# Substitutions in a minibinder against a GatB/YqeY domain

The binder covers a largely helical surface of a GatB/YqeY domain-containing protein from Bacteroidota. Methionine, leucine and alanine side chains form nonpolar patches along this surface, bordered by lysines, arginines and glutamates. The binder is an 81-residue minibinder that lays two helices against it. All structures and binding effects described here are computed rather than measured, and they may be mistaken.

Target sequence: MSLELKINNDIKEAMLAKEKTRLESLRAIKAAILLAKTSEGSSHEISDNDVLKIIQKLVKQRKETAEIYKQQNRPELAESELTEAGFMEIYLPKQMTQEELEQVLRQIMEKVGATKPSDMGKVMGVATKELSGKADGRVISETVKRLLN

Starting binder sequence: SNPDWNLTPDDHRYIDEMMEEATQEIMAEIEQQYAEQLARATGGEGAARRRRRFMAALHGQVIPMIEIERQEILAELARRQ

Predicted starting complex, target first:
Amino acid sequence: MSLELKINNDIKEAMLAKEKTRLESLRAIKAAILLAKTSEGSSHEISDNDVLKIIQKLVKQRKETAEIYKQQNRPELAESELTEAGFMEIYLPKQMTQEELEQVLRQIMEKVGATKPSDMGKVMGVATKELSGKADGRVISETVKRLLN
Amino acid sequence: SNPDWNLTPDDHRYIDEMMEEATQEIMAEIEQQYAEQLARATGGEGAARRRRRFMAALHGQVIPMIEIERQEILAELARRQ
């Protein structure tokens, strides 16, 4: 079963269960899929990998918006955005915990010989390639900065 | 939880509200995503007109898509009877 078909089925289930926030999150994915299909000209089938990239982008946007709301002292709006992101993240491969991320980044730092903040470029070059889709790039960079002191 | 569905007037009103919200949500998300993807596009009045036509065409696709979703929900509720 394709990821797009699974999302369509989950939309129906969310409607029948009257799960409004889950439904809104899934419909945002459906809208992005429709836009992607239309922007590429005539209708082309969209792959599961394309759908995953769409979902990753939407999750990132929701988390960025939530951070803005926190900075504006609007925590209820931030929580709403994070809740939507959580429903979308269900379709993504398991995301790394902060502890797992730090362990992987320390292994990368040993591999490239990084010990100082000036070495961040070496670490980021390897980390973004190896952790694509498993962790957000901003979280990776913040964690590397912290680990390199 | 699984709410009871008996196709009462309240159930129909809920379905109608959800379908109306779905159209608005999908168009809002499309507009947001389209703006981000076309931020690189240069243009003037011609680009603005092409953008309006593109969004109108997408709206025309969303309406029947939402109607299909409504029909699928009603069919599922009929099966549960």

At the outset, binder helix 1 runs from target Lys18 and Met15 past Arg27 and Ala31 to Gln61. Helix 2 returns from target Leu35 and Thr38 past Lys30 to Lys12 and Leu16. Every substitution is in the binder. Each candidate is made from, and compared with, the template, meaning the best design so far, and its substitutions are carried forward only if it improves on that design.

## 1. Position 65

Met65 to Asp is predicted to destabilize the complex greatly. The methionine, in helix 2, rests against target Lys30, whereas the aspartate variant cannot be placed reliably on the target. An acid might seem a natural partner for lysine, but the result suggests that this site favors nonpolar contact with the lysine's hydrocarbon stem.

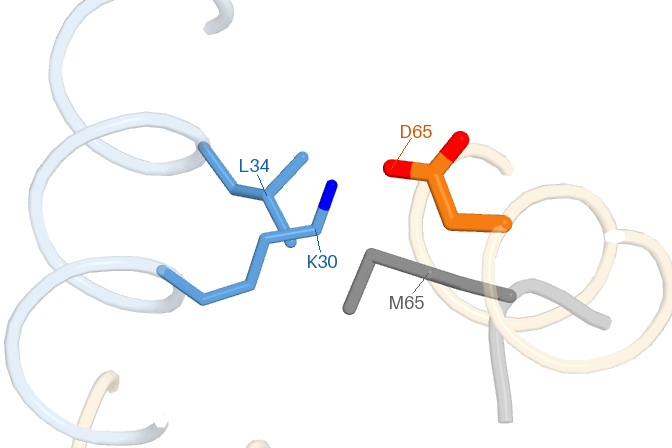
Met65 to Asp beside target Lys30 and Leu34, with the old side chain in gray, the new one in orange and target residues in blue. The close-ups each come from a single predicted structure, whose polar contacts are dashed; only those that persist from model to model count as bonds in the text.

## 2. Position 19

Changing Met19 to Arg is predicted to destabilize the complex. In the template this helix 1 methionine meets target Met15, and with arginine the binding arrangement becomes uncertain. A charged group is probably a poor replacement at this nonpolar contact, particularly with target Arg27 nearby.

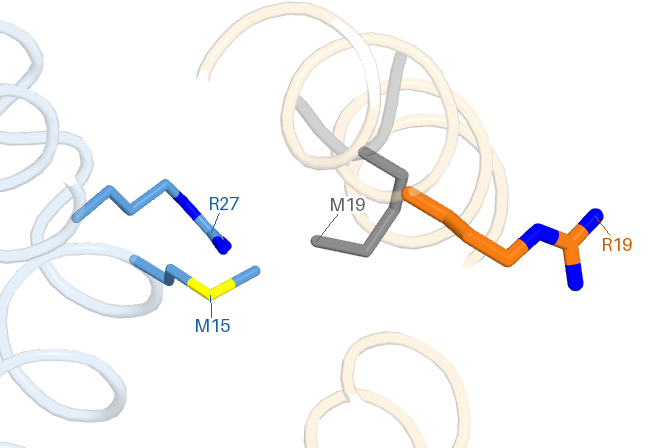
Met19 to Arg, with target Met15 and Arg27.

## 3. Position 32

Gln32 to Arg is predicted to stabilize the complex greatly, and this candidate becomes the template. The glutamine, in helix 1, has no lasting contact with the target. The arginine lies near target Arg62, and elsewhere binder Ile15 gains contact with target Met15. Proximity to a like charge does not explain the improvement, although target Glu81 is also in the vicinity and may offer a compensating negative charge.

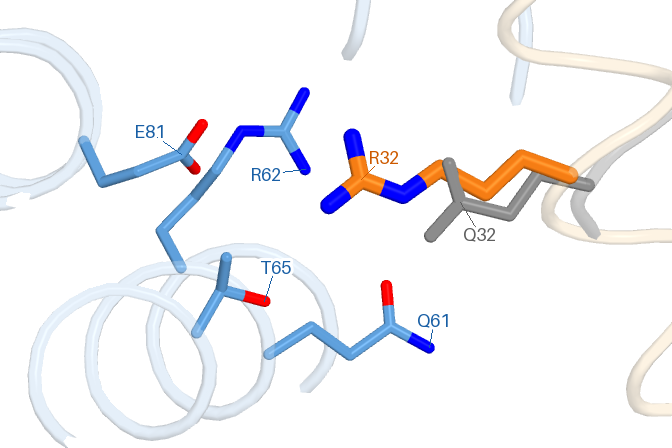
Gln32 to Arg among target Gln61, Arg62, Thr65 and Glu81.

## 4. Positions 14, 58 and 61

Together, Tyr14 to Trp, Leu58 to Arg and Gln61 to Glu are predicted to stabilize the complex, and all three are carried forward. In helix 1, the larger ring of Trp14 keeps the tyrosine's contact with target Lys18 and also reaches Met15. In helix 2, Arg58 trades the leucine's contacts with target Leu34 and Thr38 for Leu35, while Glu61 settles against target Leu34, which the glutamine only grazes.

Salt bridges also appear between binder Glu25 and target Arg27, and between binder Arg80 and target Glu13. Binder Pro3 loses its contacts, and binder Trp5 its hydrogen bond to the backbone of target Leu16. Better coverage of nonpolar surface may contribute, but no single substitution can be credited.

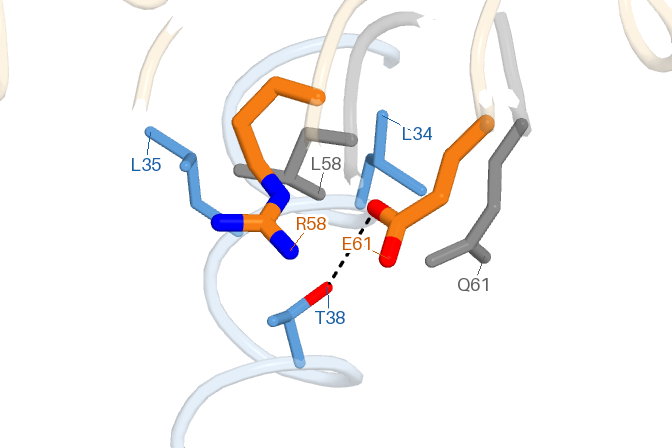
Leu58 to Arg and Gln61 to Glu, with target Leu34, Leu35 and Thr38.

## 5. Positions 25 and 36

The combination of Glu25 to Ile and Glu36 to Tyr is predicted to stabilize the complex, so both helix 1 substitutions enter the template. Glu25 forms salt bridges with target Lys20 and Arg27 but sits close to the like charge of target Glu24. Isoleucine instead lies against Glu24 and Arg27. Tyr36 makes fuller contact with target Gln61 than the glutamate does.

Binder Glu72 gains a salt bridge to target Lys12, and binder Glu21 loses one to target Lys20. Reduced repulsion and added packing are both plausible causes, and this candidate does not separate them.

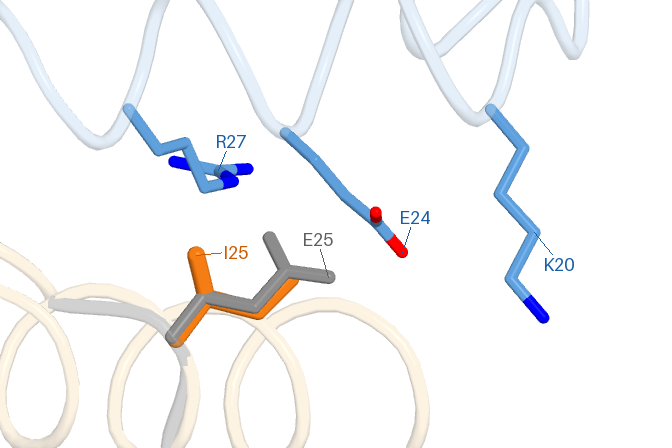
Glu25 to Ile, with target Lys20, Glu24 and Arg27.

## 6. Positions 22 and 69

Ala22 to Val with Glu69 to Leu is predicted to destabilize the complex severely. In the template, Ala22 in helix 1 sits against target Arg27, while Glu69 in helix 2 forms a salt bridge with that arginine and touches target Met15. The candidate has no dependable modelled placement. Crowding by the branched valine, loss of the salt bridge, or both could be responsible.

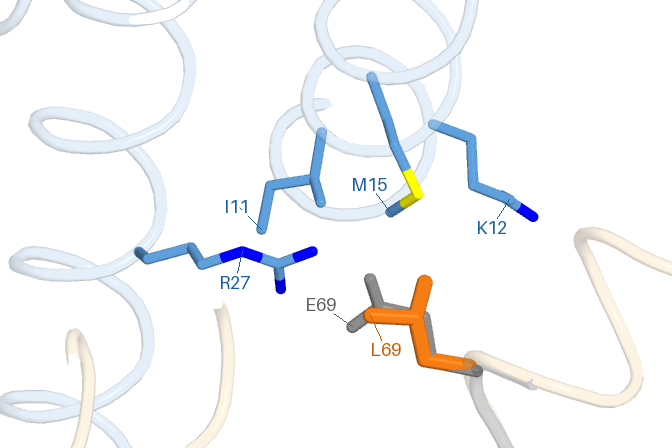
Glu69 to Leu, with the variant overlaid on the template's pose beside target Ile11, Lys12, Met15 and Arg27.

## 7. Positions 58 and 65

Pairing Arg58 to His with Met65 to Ser is predicted to destabilize the complex. Along helix 2, His58 retains contact with target Leu35 and adds Thr38. Ser65 touches target Leu34 instead of Lys30, and binder Glu61 loses its contact with Leu34. Removal of the long nonpolar methionine would be an explanation consistent with candidate 1, although the histidine may also contribute.

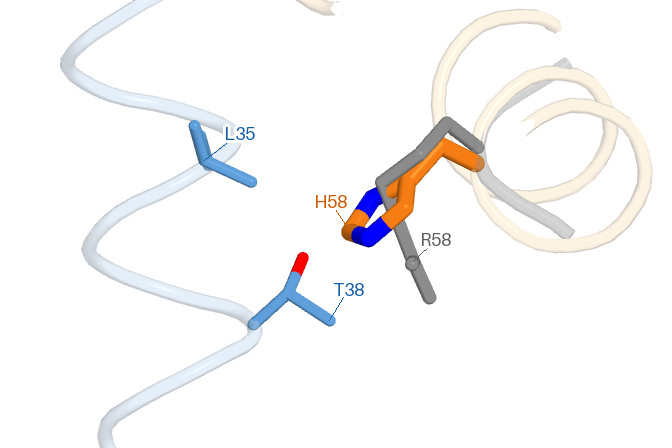
Arg58 to His, with target Leu35 and Thr38.

## 8. Positions 53 and 73

Arg53 to Ala and Ile73 to Leu, both in helix 2, leave predicted stability about the same. Neither residue at position 53 engages the target steadily. Leu73 keeps the isoleucine's contact with target Met15 and exchanges Lys12 for Leu16. Binder Glu76 gains contact with target Lys12, but binder Glu72 loses its salt bridge and binder Leu77 leaves target Leu16, so gains and losses may cancel.

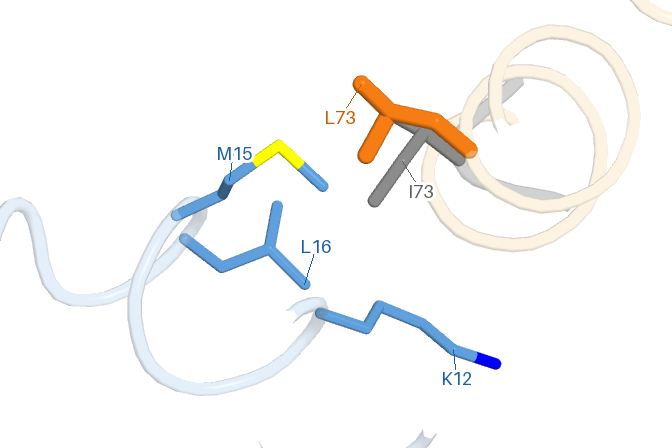
Ile73 to Leu, with target Lys12, Met15 and Leu16.

## 9. Positions 18 and 63

With Met18 to Glu and Ile63 to Leu, the complex is predicted to be about as stable as before. Glu18, in helix 1, preserves the contact with target Met15, and both it and binder Glu21 gain salt bridges to target Lys20. Position 63, in helix 2, has no steady partner in either form. The new ion pairs may bring little because water competes for exposed charges.

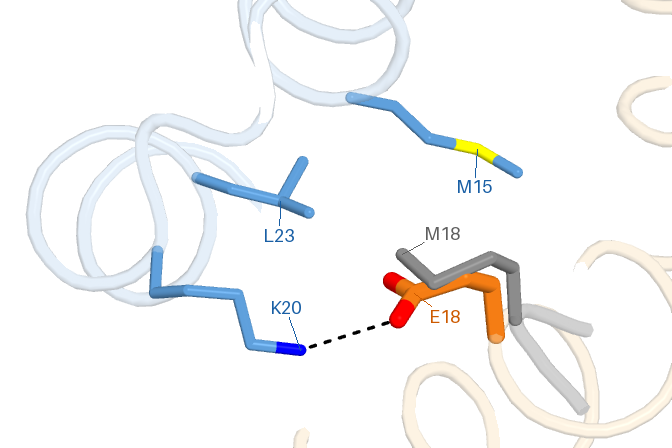
Met18 to Glu, with target Met15, Lys20 and Leu23.

## 10. Positions 25 and 37

Ile25 to Asn and Gln37 to Asn, both in helix 1, are predicted to have little net effect. Asn25 only brushes target Glu24 and Arg27, against which the isoleucine packs. Asn37 keeps a marginal contact with target Lys57 and loses one with Gln61. This suggests that close packing at position 25 is dispensable, and that any benefit there in candidate 5 may come from removing the acid.

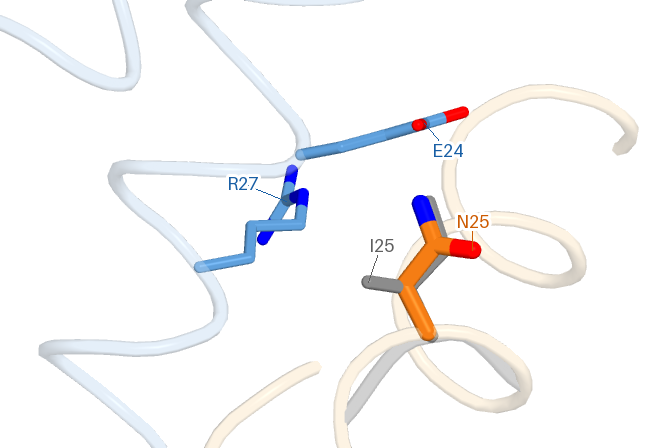
Ile25 to Asn, with target Glu24 and Arg27.

## 11. Positions 36 and 73

Combining Tyr36 to Thr with Ile73 to Leu is predicted neither to stabilize nor to destabilize the complex appreciably. The shorter threonine scarcely reaches target Gln61, so the tyrosine's contact appears not to be essential. Leu73 again moves from target Lys12 to Leu16 while keeping Met15, and binder Glu72 loses its salt bridge.

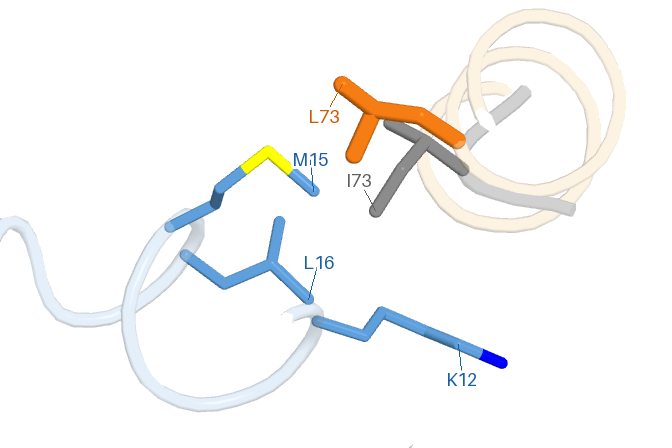
Ile73 to Leu beside target Lys12, Met15 and Leu16.

## 12. Position 73

On its own, Ile73 to Leu leaves the predicted stability essentially unchanged. Leucine holds the contact with target Met15 but gives up Lys12, which also loses its salt bridge to binder Glu72. These interactions with the lysine therefore seem to contribute little.

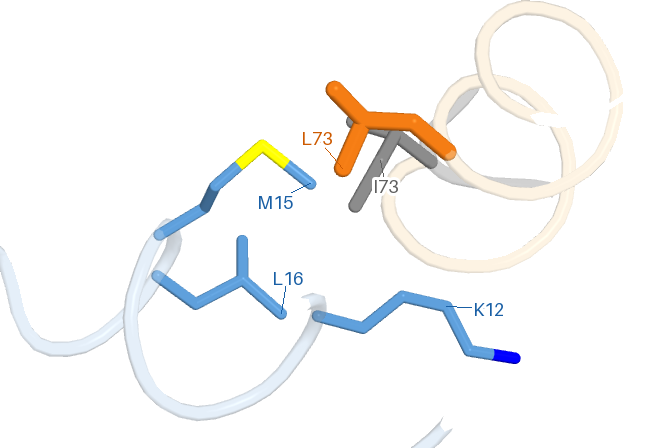
Ile73 to Leu near target Lys12, Met15 and Leu16.

## 13. Position 4

Asp4 to Thr is predicted to be roughly neutral. The position lies in the binder's N-terminal loop, where neither side chain makes a persistent contact with the target, which probably explains why removing the charge matters little.

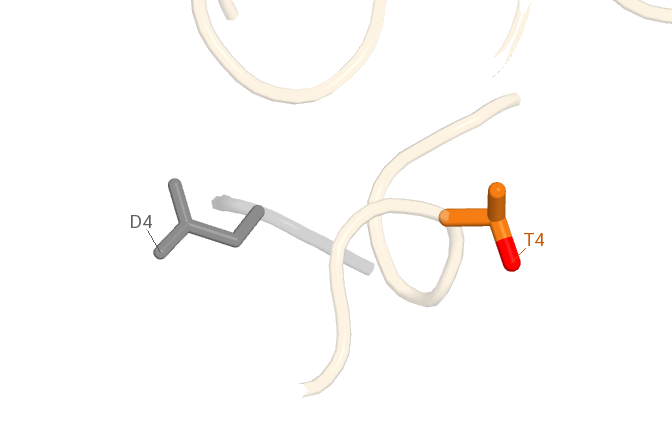
Asp4 to Thr, with the old binder overlaid on the new pose and no target residue close enough to draw.

## 14. Position 23

Changing Thr23 to Ile makes no clear difference to predicted stability. Although it adjoins binder Ala22 in helix 1, neither threonine nor isoleucine here engages the target steadily. The added nonpolar surface apparently has nothing on the target to cover.

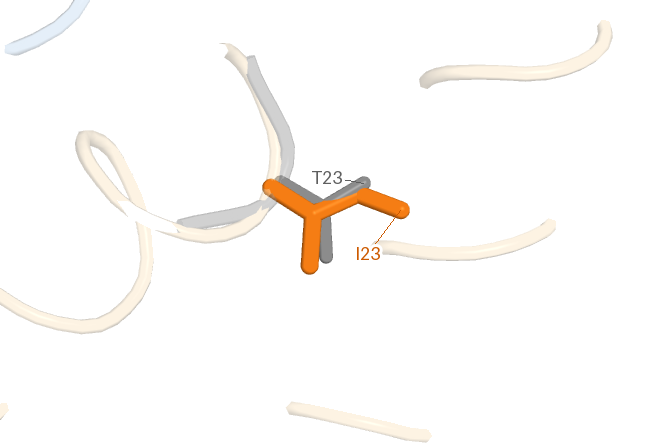
Thr23 to Ile, with no target residue near enough to be shown.

## 15. Position 22

Ala22 to His is predicted to destabilize the complex. Histidine keeps the alanine's contact with target Arg27, adds a hydrogen bond to it and reaches target Met15. Despite further gains elsewhere, binder Met18 loses contact with target Met15, and binder Glu61 with target Leu34. The ring may disturb a close fit that suits alanine, a reading also compatible with the valine in candidate 6.

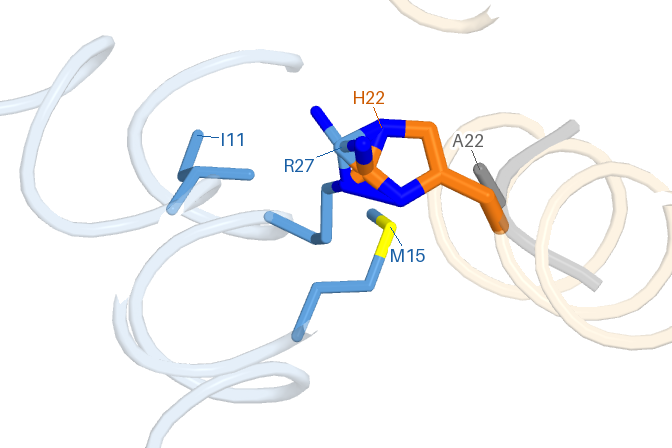
Ala22 to His, with target Ile11, Met15 and Arg27.

## 16. Positions 20, 63 and 73

Glu20 to Asp, Ile63 to Leu and Ile73 to Leu together are predicted to leave the complex about as stable as the template's. Binder positions 20 and 63 lack steady target contacts before and after. Leu73 covers target Met15 and Leu16 in place of Lys12 and Met15, and the salt bridge from binder Glu72 is again lost without evident cost.

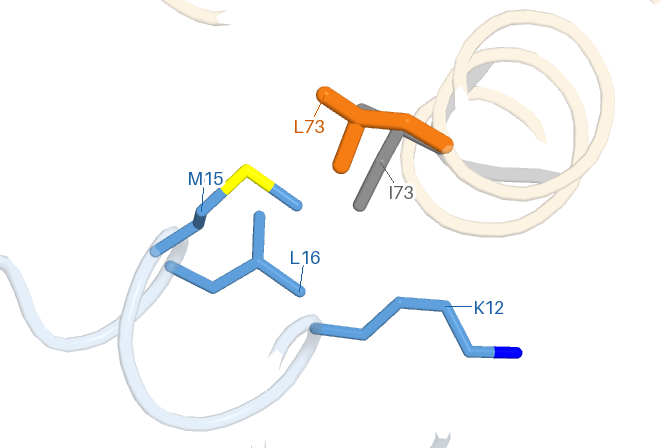
Ile73 to Leu alongside target Lys12, Met15 and Leu16.

## 17. Position 26

For Ile26 to Leu, the predicted effect on stability is negligible. The isoleucine, in helix 1, covers target Ala31, and leucine does so while also reaching target Arg27 and Lys30. The shared nonpolar contact may be sufficient, since the wider reach brings no clear gain.

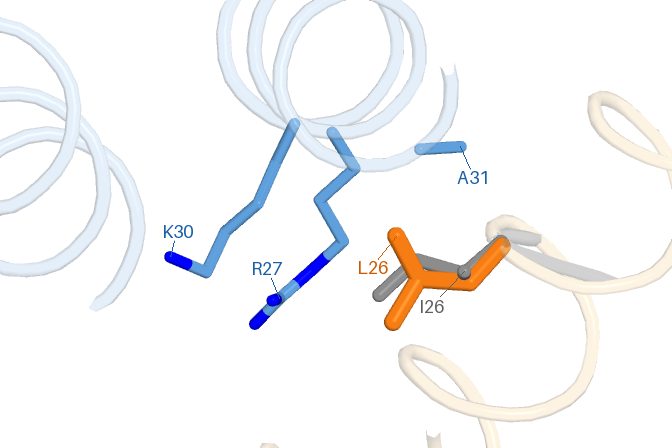
Ile26 to Leu, with target Arg27, Lys30 and Ala31.

## 18. Position 26

Ile26 to Met is predicted to leave stability much as it is. Methionine retains target Ala31 and adds Lys30, while binder Met65 gains contact with target Leu34 and binder Glu21 pairs with target Lys20. The site appears to accept nonpolar side chains of similar size and different shape.

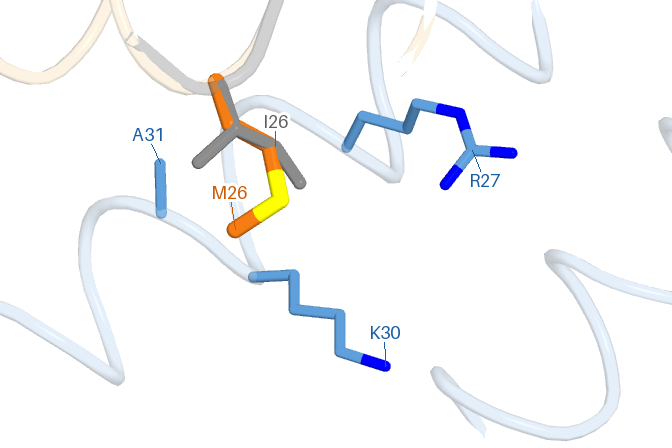
Ile26 to Met, with target Arg27, Lys30 and Ala31.

## 19. Positions 25 and 69

Ile25 to Leu together with Glu69 to Arg is predicted to destabilize the complex greatly. The binder shifts on the target, and Leu25 meets target Arg27 and Ala31 rather than Glu24 and Arg27. Arg69 loses the glutamate's salt bridge to target Arg27 and its contact with Met15, lying instead against target Leu34 and the like-charged Lys30.

New salt bridges form elsewhere, but binder Trp14 and Met18 both leave target Met15. Charge reversal is the likelier cause, given the tolerance at position 25 in candidate 10, although it is not tested alone.

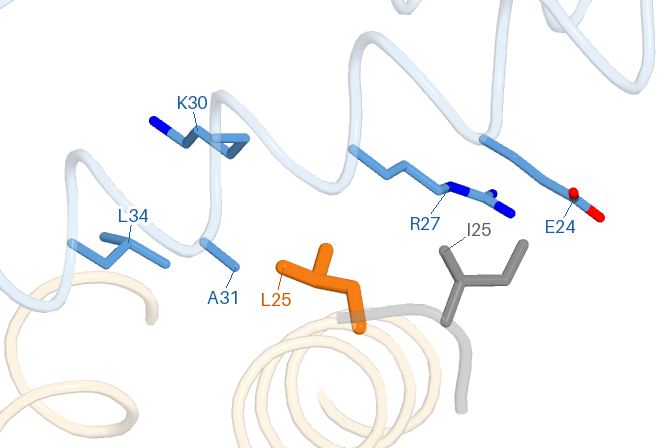
Ile25 to Leu, with target Glu24, Arg27, Lys30, Ala31 and Leu34.

## The resulting design and the target's preferences

The best design overall is candidate 5, which is predicted to form a far more stable complex than the starting binder. It carries Tyr14 to Trp, Glu25 to Ile, Gln32 to Arg, Glu36 to Tyr, Leu58 to Arg and Gln61 to Glu.

Final binder sequence: SNPDWNLTPDDHRWIDEMMEEATQIIMAEIERQYAYQLARATGGEGAARRRRRFMAARHGEVIPMIEIERQEILAELARRQ

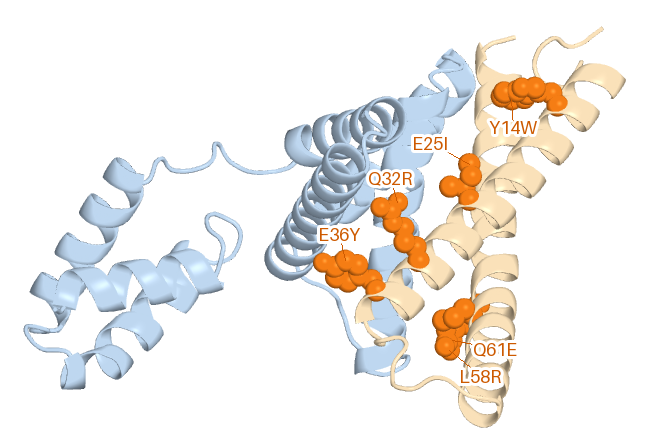
The whole final complex, with the target in pale blue, the binder in pale orange and side chains that differ from the start as orange spheres.

The predictions favor a binder that keeps the target's nonpolar patches covered. Binder Trp14, Met19, Ile73 and Leu77 cover the patch formed by target Met15 and Leu16, binder Ile30 and Phe54 meet target Leu35, and binder Met65 lies along target Lys30. Leucine serves about equally well at position 73, as does leucine or methionine at position 26, opposite target Ala31.

Around target Arg27, the favored arrangement is a small residue at binder position 22, glutamate at 69 and possibly an uncharged residue at 25, although the last two are only ever changed alongside other positions. Arginine at 32 is the one substitution with a large predicted benefit in isolation, and in the final model it forms a salt bridge with target Glu81 while resting against Arg62. Binder Trp14, Arg58 and Glu61 are supported only as a group.

The predictions argue against arginine at 19, added bulk at 22, short polar or acidic residues at 65 and, probably, loss of the acid at 69. They favor preserving this central fit over adding salt bridges at the rim or altering positions that do not touch the target.